Interviewer: A cysteine at the very end of the target chain sits in the binding site, pairing its backbone with a binder strand. The target is a Streptacidiphilus regulator, or possibly one domain of it.

Its sequence is: MDSLPYQGLSHNNGPSIQTNPFSWVWQRPNGVSIGGTRYKRGVTVVAPSNTVIDLNRSCKLFTASVGIDDMTLGLGSAKFTVEDAATGAVLWRSPVIHGGDPAVPVSVPLGGVSAIKLVVHGSHGFIGGQIADWADAGFTC

The starting minibinder, 65 residues long, is: LVPDQRVPLSDIIRSARRLLARALARHGPRARFEVTIRISREPGEPPYYRIRPASPDAEEEVVVN

A model of the two together, with the target as the first chain:
């Protein structure tokens, strides 16, 4: 577990991506499957995960479909949040999503948001159940 | 009004991972880095990515500038 040199946020991450994105966050160019539905593209994470992007106040909207990756074979649960990274305000949160559940749509207006924090709150324990997706995720800027 | 542009998260993560992979290949598997990501205000420009040493080990072993 590495100490981060960034400052200003109480949760050890700055306004940028985690310090080692190879370990915990990766793109899925061939798509992801959530609740039996295939999405063309996505980003898969191992919970707990947070990813910070400095929006440079240039973006209007964040959209995604979120859930547990079907590679978990219906196991596990997670909660997703979208936060303003500068203020700590929670802009959106999911209910608890279980493996096998359909993806939950996300649509978050970003007016005035300088940096966004994408968080997946996983349970401790079974690692297969901590594999979560931000499917078709992106920013309108 | 400037037309809206879609910035896919998967593209952001791909670029950040590519930069990190290059840094690790150059500086060895023990080196640690952080990738910072900032969306450009200029329409159509890709995000800015910056890679910096992330740990006390990196101060002694790796400078990525």
């Amino acid at each position: 577990m590495d100490s981060l040199p960034y400052q200003g946020l109480s949760h050890n991450n700055g306004p940028s991506i985690q310090t080692n994105p190879f370990s915990w966050v990766w793109q899925r160019p061939n798509g992801v499957s959530i609740g039996g539905t295939r999405y063309k593209r996505g980003v898969t994470v191992v919970a707990p995960s947070n990813t910070v992007i400095d929006l440079n106040r240039s973006c209007k909207l964040f959209t995604a479909s979120v859930g547990i990756d079907d590679m978990t074979l219906g196991l596990g649960s997670a909660k997703f949040t979208v936060e303003d990274a500068a203020t700590g305000a929670v802009l959106w949160r999911s209910p608890v999503i279980h493996g096998g559940d359909p993806a939950v749509p996300v649509s978050v207006p970003l007016g005035g948001v300088s940096a966004i924090k994408l968080v997946v709150h996983g349970s401790h324990g079974f690692i297969g159940g901590q594999i979560a997706d931000w499917a078709d995720a992106g920013f309108t800027c | 009004l400037v037309p809206d542009q879609r910035v896919p998260l998967s593209d952001i993560i791909r670029s950040a991972r590519r930069l990190l992979a290059r840094a690790l290949a150059r500086h060895g598997p023990r080196a640690r880095f952080e990738v910072t990501i900032r969306i450009s205000r200029e329409p159509g420009e890709p995000p800015y990515y910056r890679i910096r040493p992330a740990s006390p080990d990196a101060e002694e072993e790796v400078v990525v500038n």

How do they meet?

Designer: Every structure and effect on binding we discuss is inferred by computation, not measured. The binder's first strand pairs with target Phe139 and Cys141, its second pairs with target Asp54, and its helix lies against target Val25, Trp26 and Val43. Each trial modifies the best design so far, the incumbent.

Interviewer: What happens with leucine in place of binder Gln5?

Designer: That first-strand glutamine makes a backbone hydrogen bond with target Cys141. The mutation ranks far worse, so glutamine stays. The bond survives, while binder Ile39 loses contact with target Ile53. The local contacts don't explain so large a penalty.

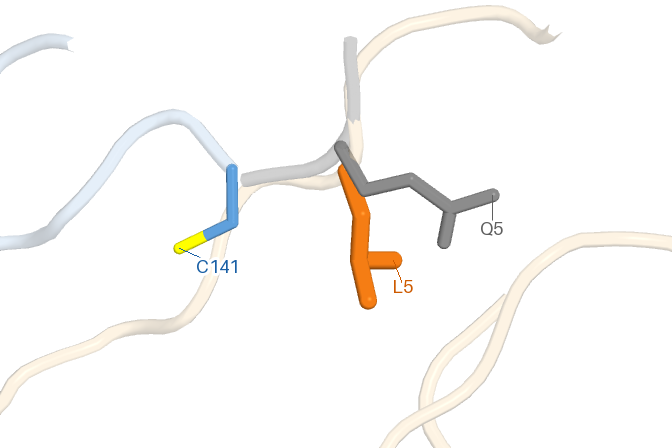
Leucine (orange) in place of binder Gln5 (gray), with target Cys141 (blue). The close-ups each come from a single predicted structure, whose polar contacts are dashed; the description keeps to bonds found in a majority of the models.

Interviewer: And leucine in place of Ile37, on the binder's second strand?

Designer: The isoleucine rests against target Ile17 and pairs with the backbone of target Asp54. Leucine is computed to be strongly unfavorable. It keeps the pairing but loses Ile17, and the binder shifts, its helix losing contact with target Trp26. Isoleucine's branching near the backbone may suit this strand better.

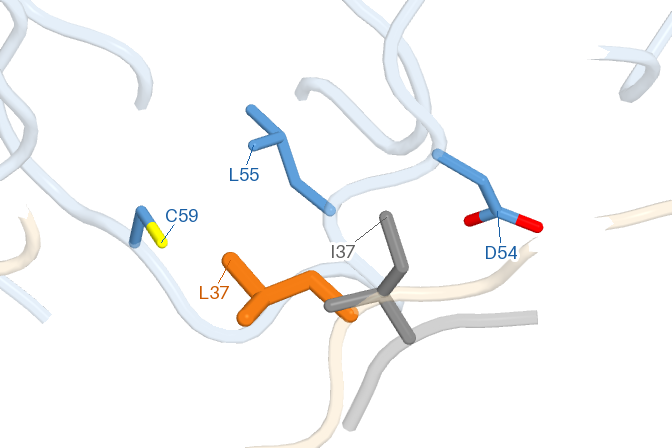
Leucine in place of binder Ile37 near target Asp54, Leu55 and Cys59, with the old binder laid onto the new pose.

Interviewer: What about arginine in place of binder Glu34?

Designer: This second-strand glutamate has no lasting contact with the target. Arginine ranks better and joins the incumbent. It makes no lasting contact either, and binder Val7 loses its packing against target Cys141, so the contacts leave the gain unexplained.

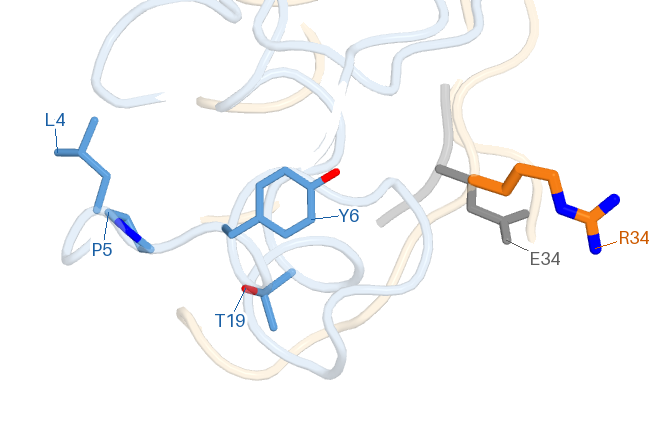
Arginine in place of binder Glu34, with target Leu4, Pro5, Tyr6 and Thr19.

Interviewer: Suppose the binder takes alanine in place of Arg14, glutamate in place of Arg17 and valine in place of Pro53.

Designer: On the helix, Arg14 touches target Gln27, while Arg17 touches target Trp26 and hydrogen-bonds to the target's Val25 backbone. Pro53, on the third strand, has no persistent contact. The combination is expected to help and is carried forward.

In a shifted pose, Ala14 still touches Gln27, and Glu17 lies against target Pro15, Ile17 and Trp26, bonding to Gln27's backbone. Val53 stays free. Less positive charge near target Arg41 may contribute, but no single mutation can take the credit.

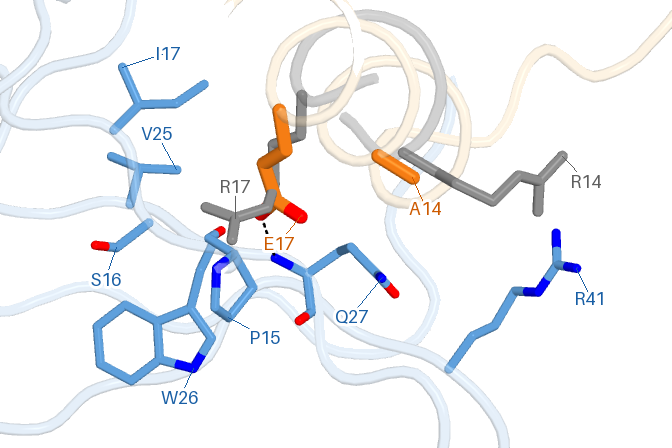
Glutamate in place of binder Arg17 and alanine in place of Arg14, with target Pro15, Ile17, Trp26, Gln27 and Arg41.

Interviewer: How does the binder fare with arginine in place of Glu17, alanine in place of Pro29 and proline in place of Arg34?

Designer: Glu17 has the contacts just described, loop residue Pro29 grazes target Ser10, and Arg34 now brushes target Pro5 and Tyr6. The set is expected to hurt badly and is dropped. The binder moves, with Arg17 reaching target Phe22, Val25 and Trp26, while neither other position holds a contact. Proline lacks a backbone amide hydrogen and might disrupt the second strand.

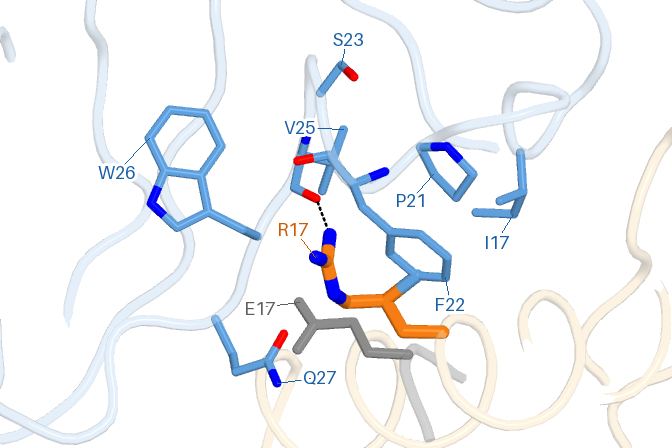
Arginine in place of binder Glu17, with target Phe22, Val25 and Trp26.

Interviewer: On the binder's strands, what about leucine in place of Val7, leucine in place of Val35 and asparagine in place of Ser40?

Designer: Val7 pairs with target Phe139, Val35 touches target Tyr6, and Ser40 hydrogen-bonds to target Asn56. The trial ranks about the same, so the incumbent stands. Both bonds persist, Leu7 reaches target Cys141, and Leu35 trades Tyr6 for target Ile17. These conservative replacements seem to do equivalent work.

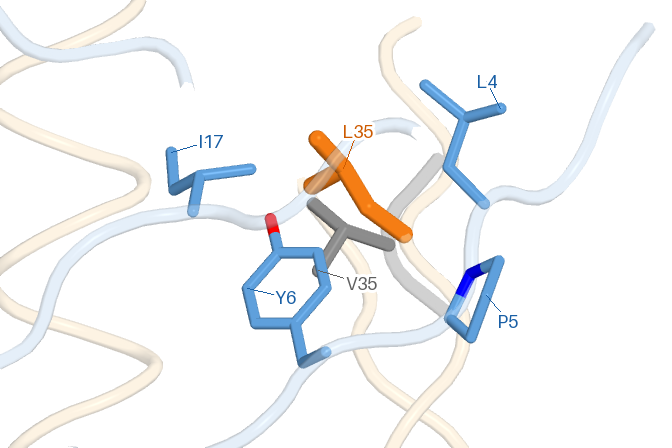
Leucine in place of binder Val35, with target Leu4, Pro5, Tyr6 and Ile17.

Interviewer: And tryptophan in place of binder Arg32, with tyrosine in place of Arg38 and lysine in place of Ser40?

Designer: Arg32, in a loop, leans on target Leu9. Arg38 forms a salt bridge with target Asp54, and both it and Ser40 hydrogen-bond to target Asn56. This ranks worse and is set aside. The pose changes, Trp32 finds no stable partner, Tyr38 merely rests against Asp54, and Lys40 only skims the surface. The combined loss of packing and polar bonds may be responsible.

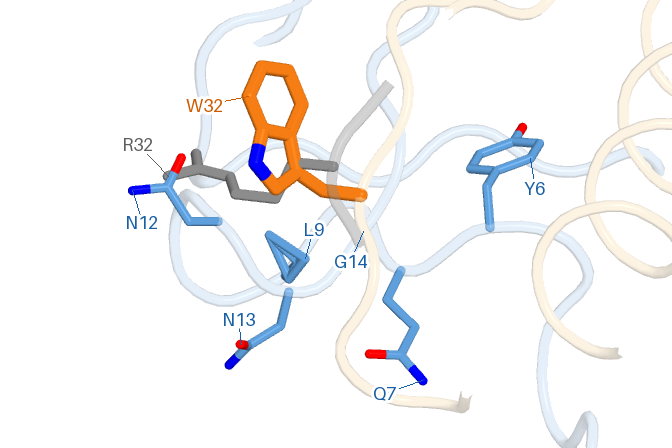
Tryptophan in place of binder Arg32, with target Tyr6, Gln7 and Leu9.

Interviewer: What does leucine in place of binder Arg38 do alone?

Designer: It removes those same bonds to target Asp54 and Asn56, and is computed to be about neutral, leaving the incumbent unchanged. Leucine still lies against Asp54, and binder Arg34 gains a salt bridge with target Asp2. The original bridge appears dispensable, or at least replaceable.

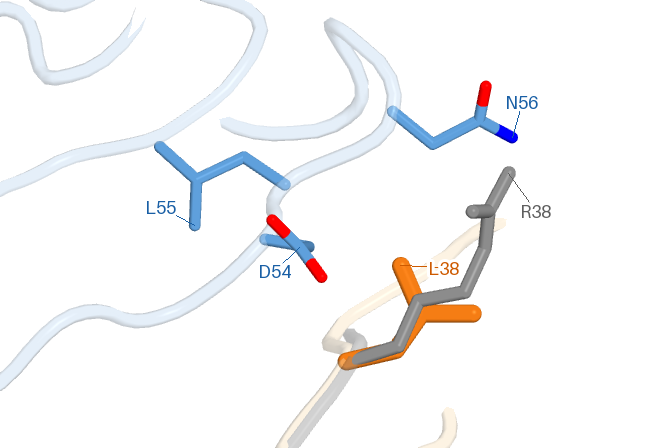
Leucine in place of binder Arg38, with target Asp54, Leu55 and Asn56.

Interviewer: Take proline in place of binder Ala14, proline in place of Glu17 and asparagine in place of Ser40.

Designer: Both helix residues contact target Gln27, Glu17 also meets the patch around target Trp26, and Ser40 bonds to target Asn56. The result is computed to be highly unfavorable. All three new residues make only glancing contact, and in the altered pose binder Ile12 leaves target Phe139 and binder Ile13 leaves Trp26. The prolines probably distort the helix, especially as Asn40 is tolerated in another combination.

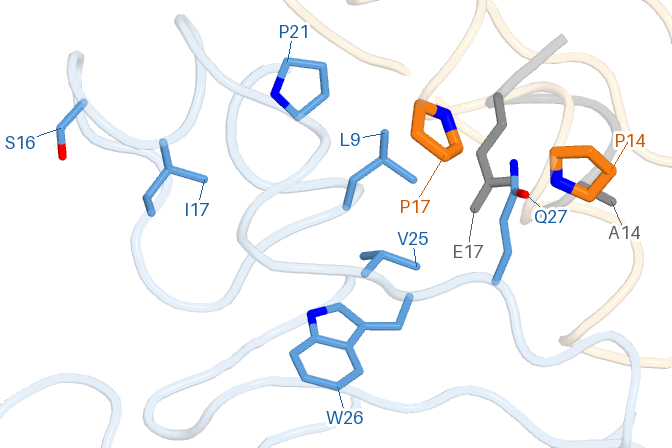
Prolines in place of binder Ala14 and Glu17, with target Pro21, Trp26 and Gln27.

Interviewer: How about glutamate in place of binder Pro8, arginine in place of Glu17 and alanine in place of Pro29?

Designer: Pro8, ending the first strand, touches target Arg41. Glu17 sits against target Trp26, and Pro29 grazes target Ser10. The ranking hardly moves, and nothing is adopted. Glu8 keeps the Arg41 contact, while Arg17 touches Trp26 and bonds to the target's Val25 backbone. Since Arg17 and Ala29 are tolerated here, binder Pro34 becomes the likelier cause of their earlier poor showing.

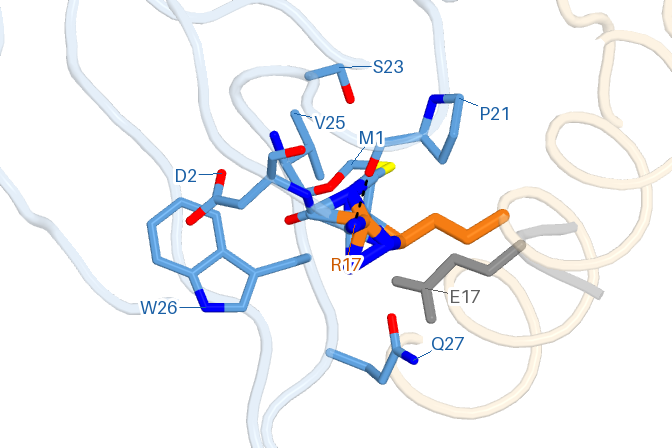
Arginine in place of binder Glu17, with target Val25, Trp26 and Gln27.

Interviewer: What follows from valine in place of binder Pro8, methionine in place of Arg34 and alanine in place of Arg38?

Designer: Pro8 meets target Arg41, Arg34 brushes target Pro5 and Tyr6, and Arg38 bonds to target Asp54 and Asn56. The mutations are expected to make little difference, and the incumbent remains. Val8 and Ala38 make only faint contact, and Met34 none that lasts. Binder Ile39 gains a backbone hydrogen bond to Asn56, which may offset some loss.

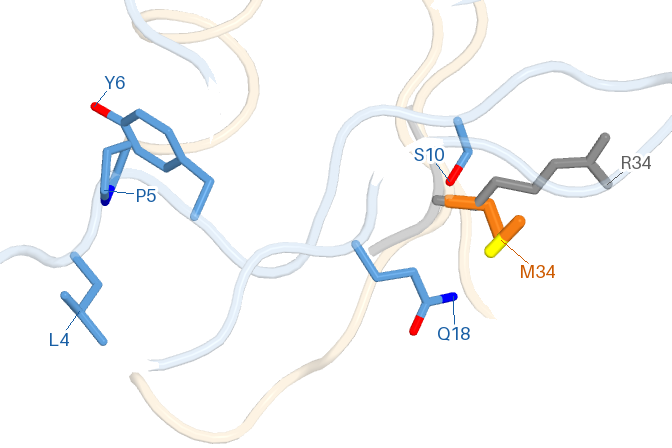
Methionine in place of binder Arg34, with target Leu4, Pro5 and Tyr6.

Interviewer: And threonine in place of binder Phe33?

Designer: This loop phenylalanine only lightly touches target Tyr6 and Gln7. Threonine ranks far worse. The binder repositions, Thr33 ends up grazing target Ile17, Gln18 and Thr19, and contacts change well away from the mutation. The ring may support the binder's own fold, though its target contacts cannot establish that.

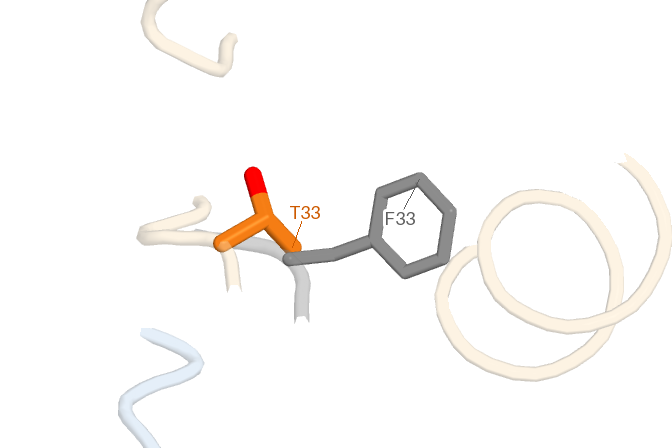
Threonine in place of binder Phe33, with no target residue close enough to draw.

Interviewer: What about glutamate in place of the binder's Leu9?

Designer: At the start of the helix, it nestles against target Val43 and Ala137 and shares a backbone hydrogen bond with the latter. Glutamate ranks about level, so leucine stays. Those contacts all persist. A charge would usually be costly among such nonpolar neighbors, but glutamate's methylene groups may supply enough packing.

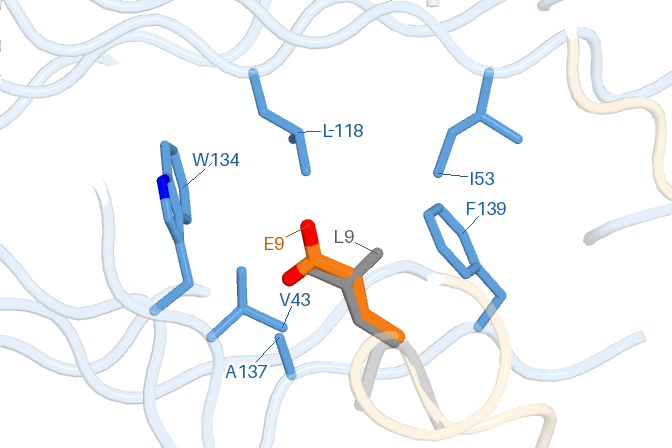
Glutamate in place of binder Leu9, with target Val43, Leu118, Trp134 and Ala137.

Interviewer: Consider glutamate in place of binder Pro8, arginine in place of Glu17 and lysine in place of Leu24.

Designer: Pro8 touches target Arg41, Glu17 the patch around target Trp26, and Leu24, farther along the helix, nothing consistently. The set is computed to be roughly neutral and isn't kept. The pose shifts, with Glu8 retaining Arg41, Arg17 engaging target Phe22, Val25 and Trp26, and Lys24 skimming target Asn20. Position 17 apparently accommodates either charge through different contacts.

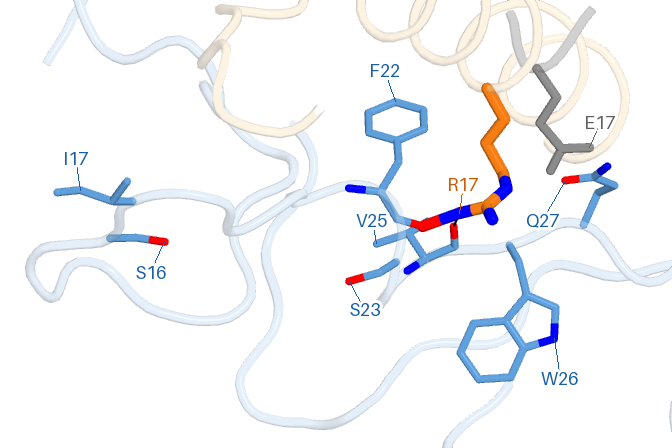
Arginine in place of binder Glu17, with target Phe22, Val25, Trp26 and Gln27.

Interviewer: How does glutamine in place of binder Arg34 compare?

Designer: The arginine brushes target Pro5 and Tyr6. Glutamine is expected neither to help nor to hurt, so arginine remains. The new side chain grazes target Ser3 and Pro5. Perhaps the earlier gain here owes more to removing glutamate than to adding a positive charge.

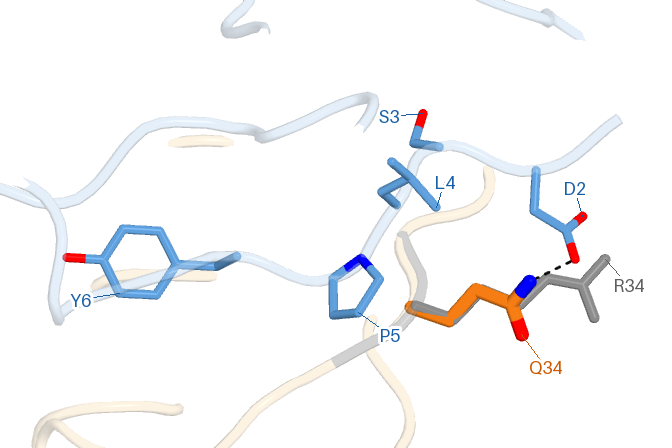
Glutamine in place of binder Arg34, with target Asp2, Ser3, Pro5 and Tyr6.

Interviewer: And proline in place of binder Asp4, serine in place of Gln5 and alanine in place of Ser10?

Designer: Asp4, in a loop, forms a salt bridge with target Lys60 and touches target Cys141, Gln5's backbone partner. Ser10, on the helix, lightly contacts the surface around target Gly42. The ranking is essentially unchanged, as is the incumbent. Pro4 touches Lys60 without the bridge, Ser5 keeps the pairing, and Ala10 sits much as serine does. Position 5 may prefer polar residues, given leucine's result, though the accompanying mutations cloud that comparison.

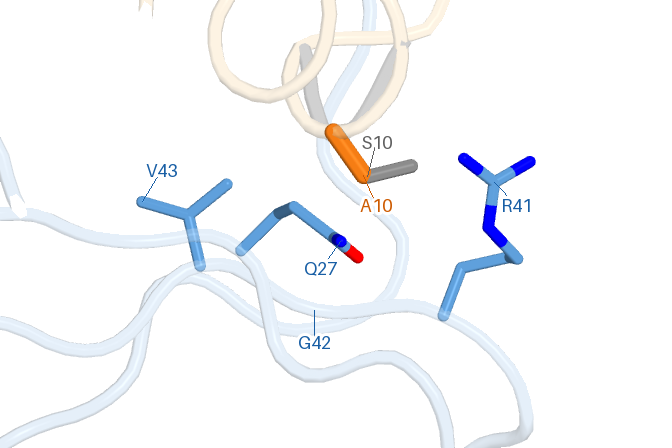
Alanine in place of binder Ser10, with target Gln27, Arg41, Gly42 and Val43.

Interviewer: What happens with serine in place of binder Ile39?

Designer: This second-strand isoleucine fits against target Ile53, Cys59 and Phe139 while pairing with target Asp54. Serine is expected to hurt greatly. It keeps the pairing and adds a backbone hydrogen bond to target Ser58, but loses that packing. A small polar side chain probably cannot cover this hydrophobic patch.

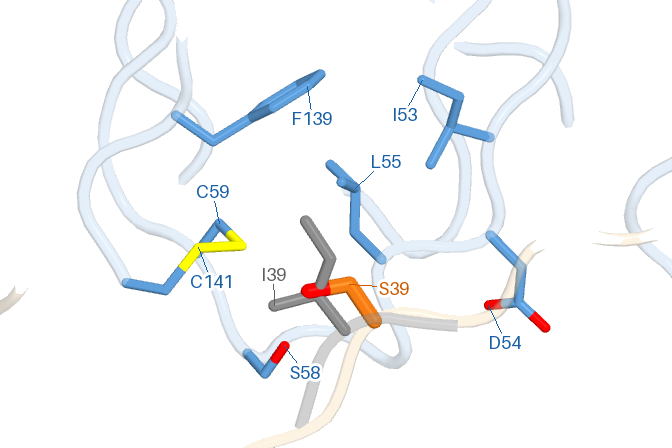
Serine in place of binder Ile39, with target Ile53, Asp54, Ser58, Cys59 and Phe139.

Interviewer: Which design comes out best overall?

Designer: The one with alanine in place of Arg14, glutamate in place of Arg17, arginine in place of Glu34 and valine in place of Pro53. It ranks far better than the start, and its interface is predicted with confidence.

Its sequence is: LVPDQRVPLSDIIASAERLLARALARHGPRARFRVTIRISREPGEPPYYRIRVASPDAEEEVVVN

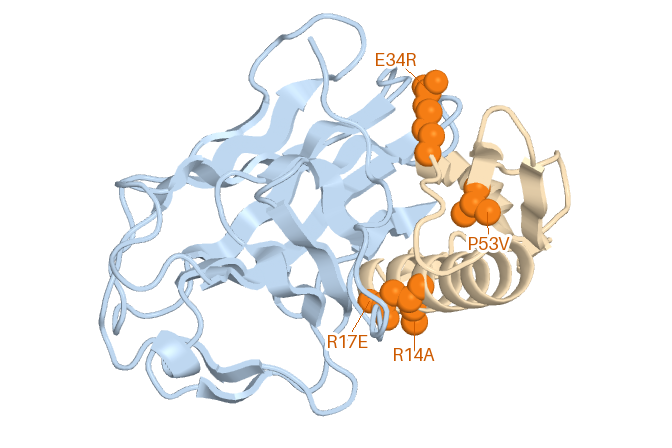
The whole final complex, with the target pale blue, the binder pale orange and side chains that differ from the start as orange spheres.

Interviewer: So what does this target want from a binder?

Designer: The predictions favor backbone pairing from binder positions 5, 7 and 9 to target Cys141, Phe139 and Ala137, and from positions 37 and 39 to target Asp54. They favor isoleucine at both 37 and 39, beside target Ile53, and an unbroken helix presenting Ile13 to target Val25, Trp26 and Val43.

On the binder, they support a small residue at 14, though only in combination, a long charged one at 17 against target Trp26, and arginine or glutamine over glutamate at 34. The salt bridges from positions 4 and 38 look negotiable. The predictions disfavor leucine at 5 or 37, threonine at 33, serine at 39 and, probably, prolines within the helix or second strand.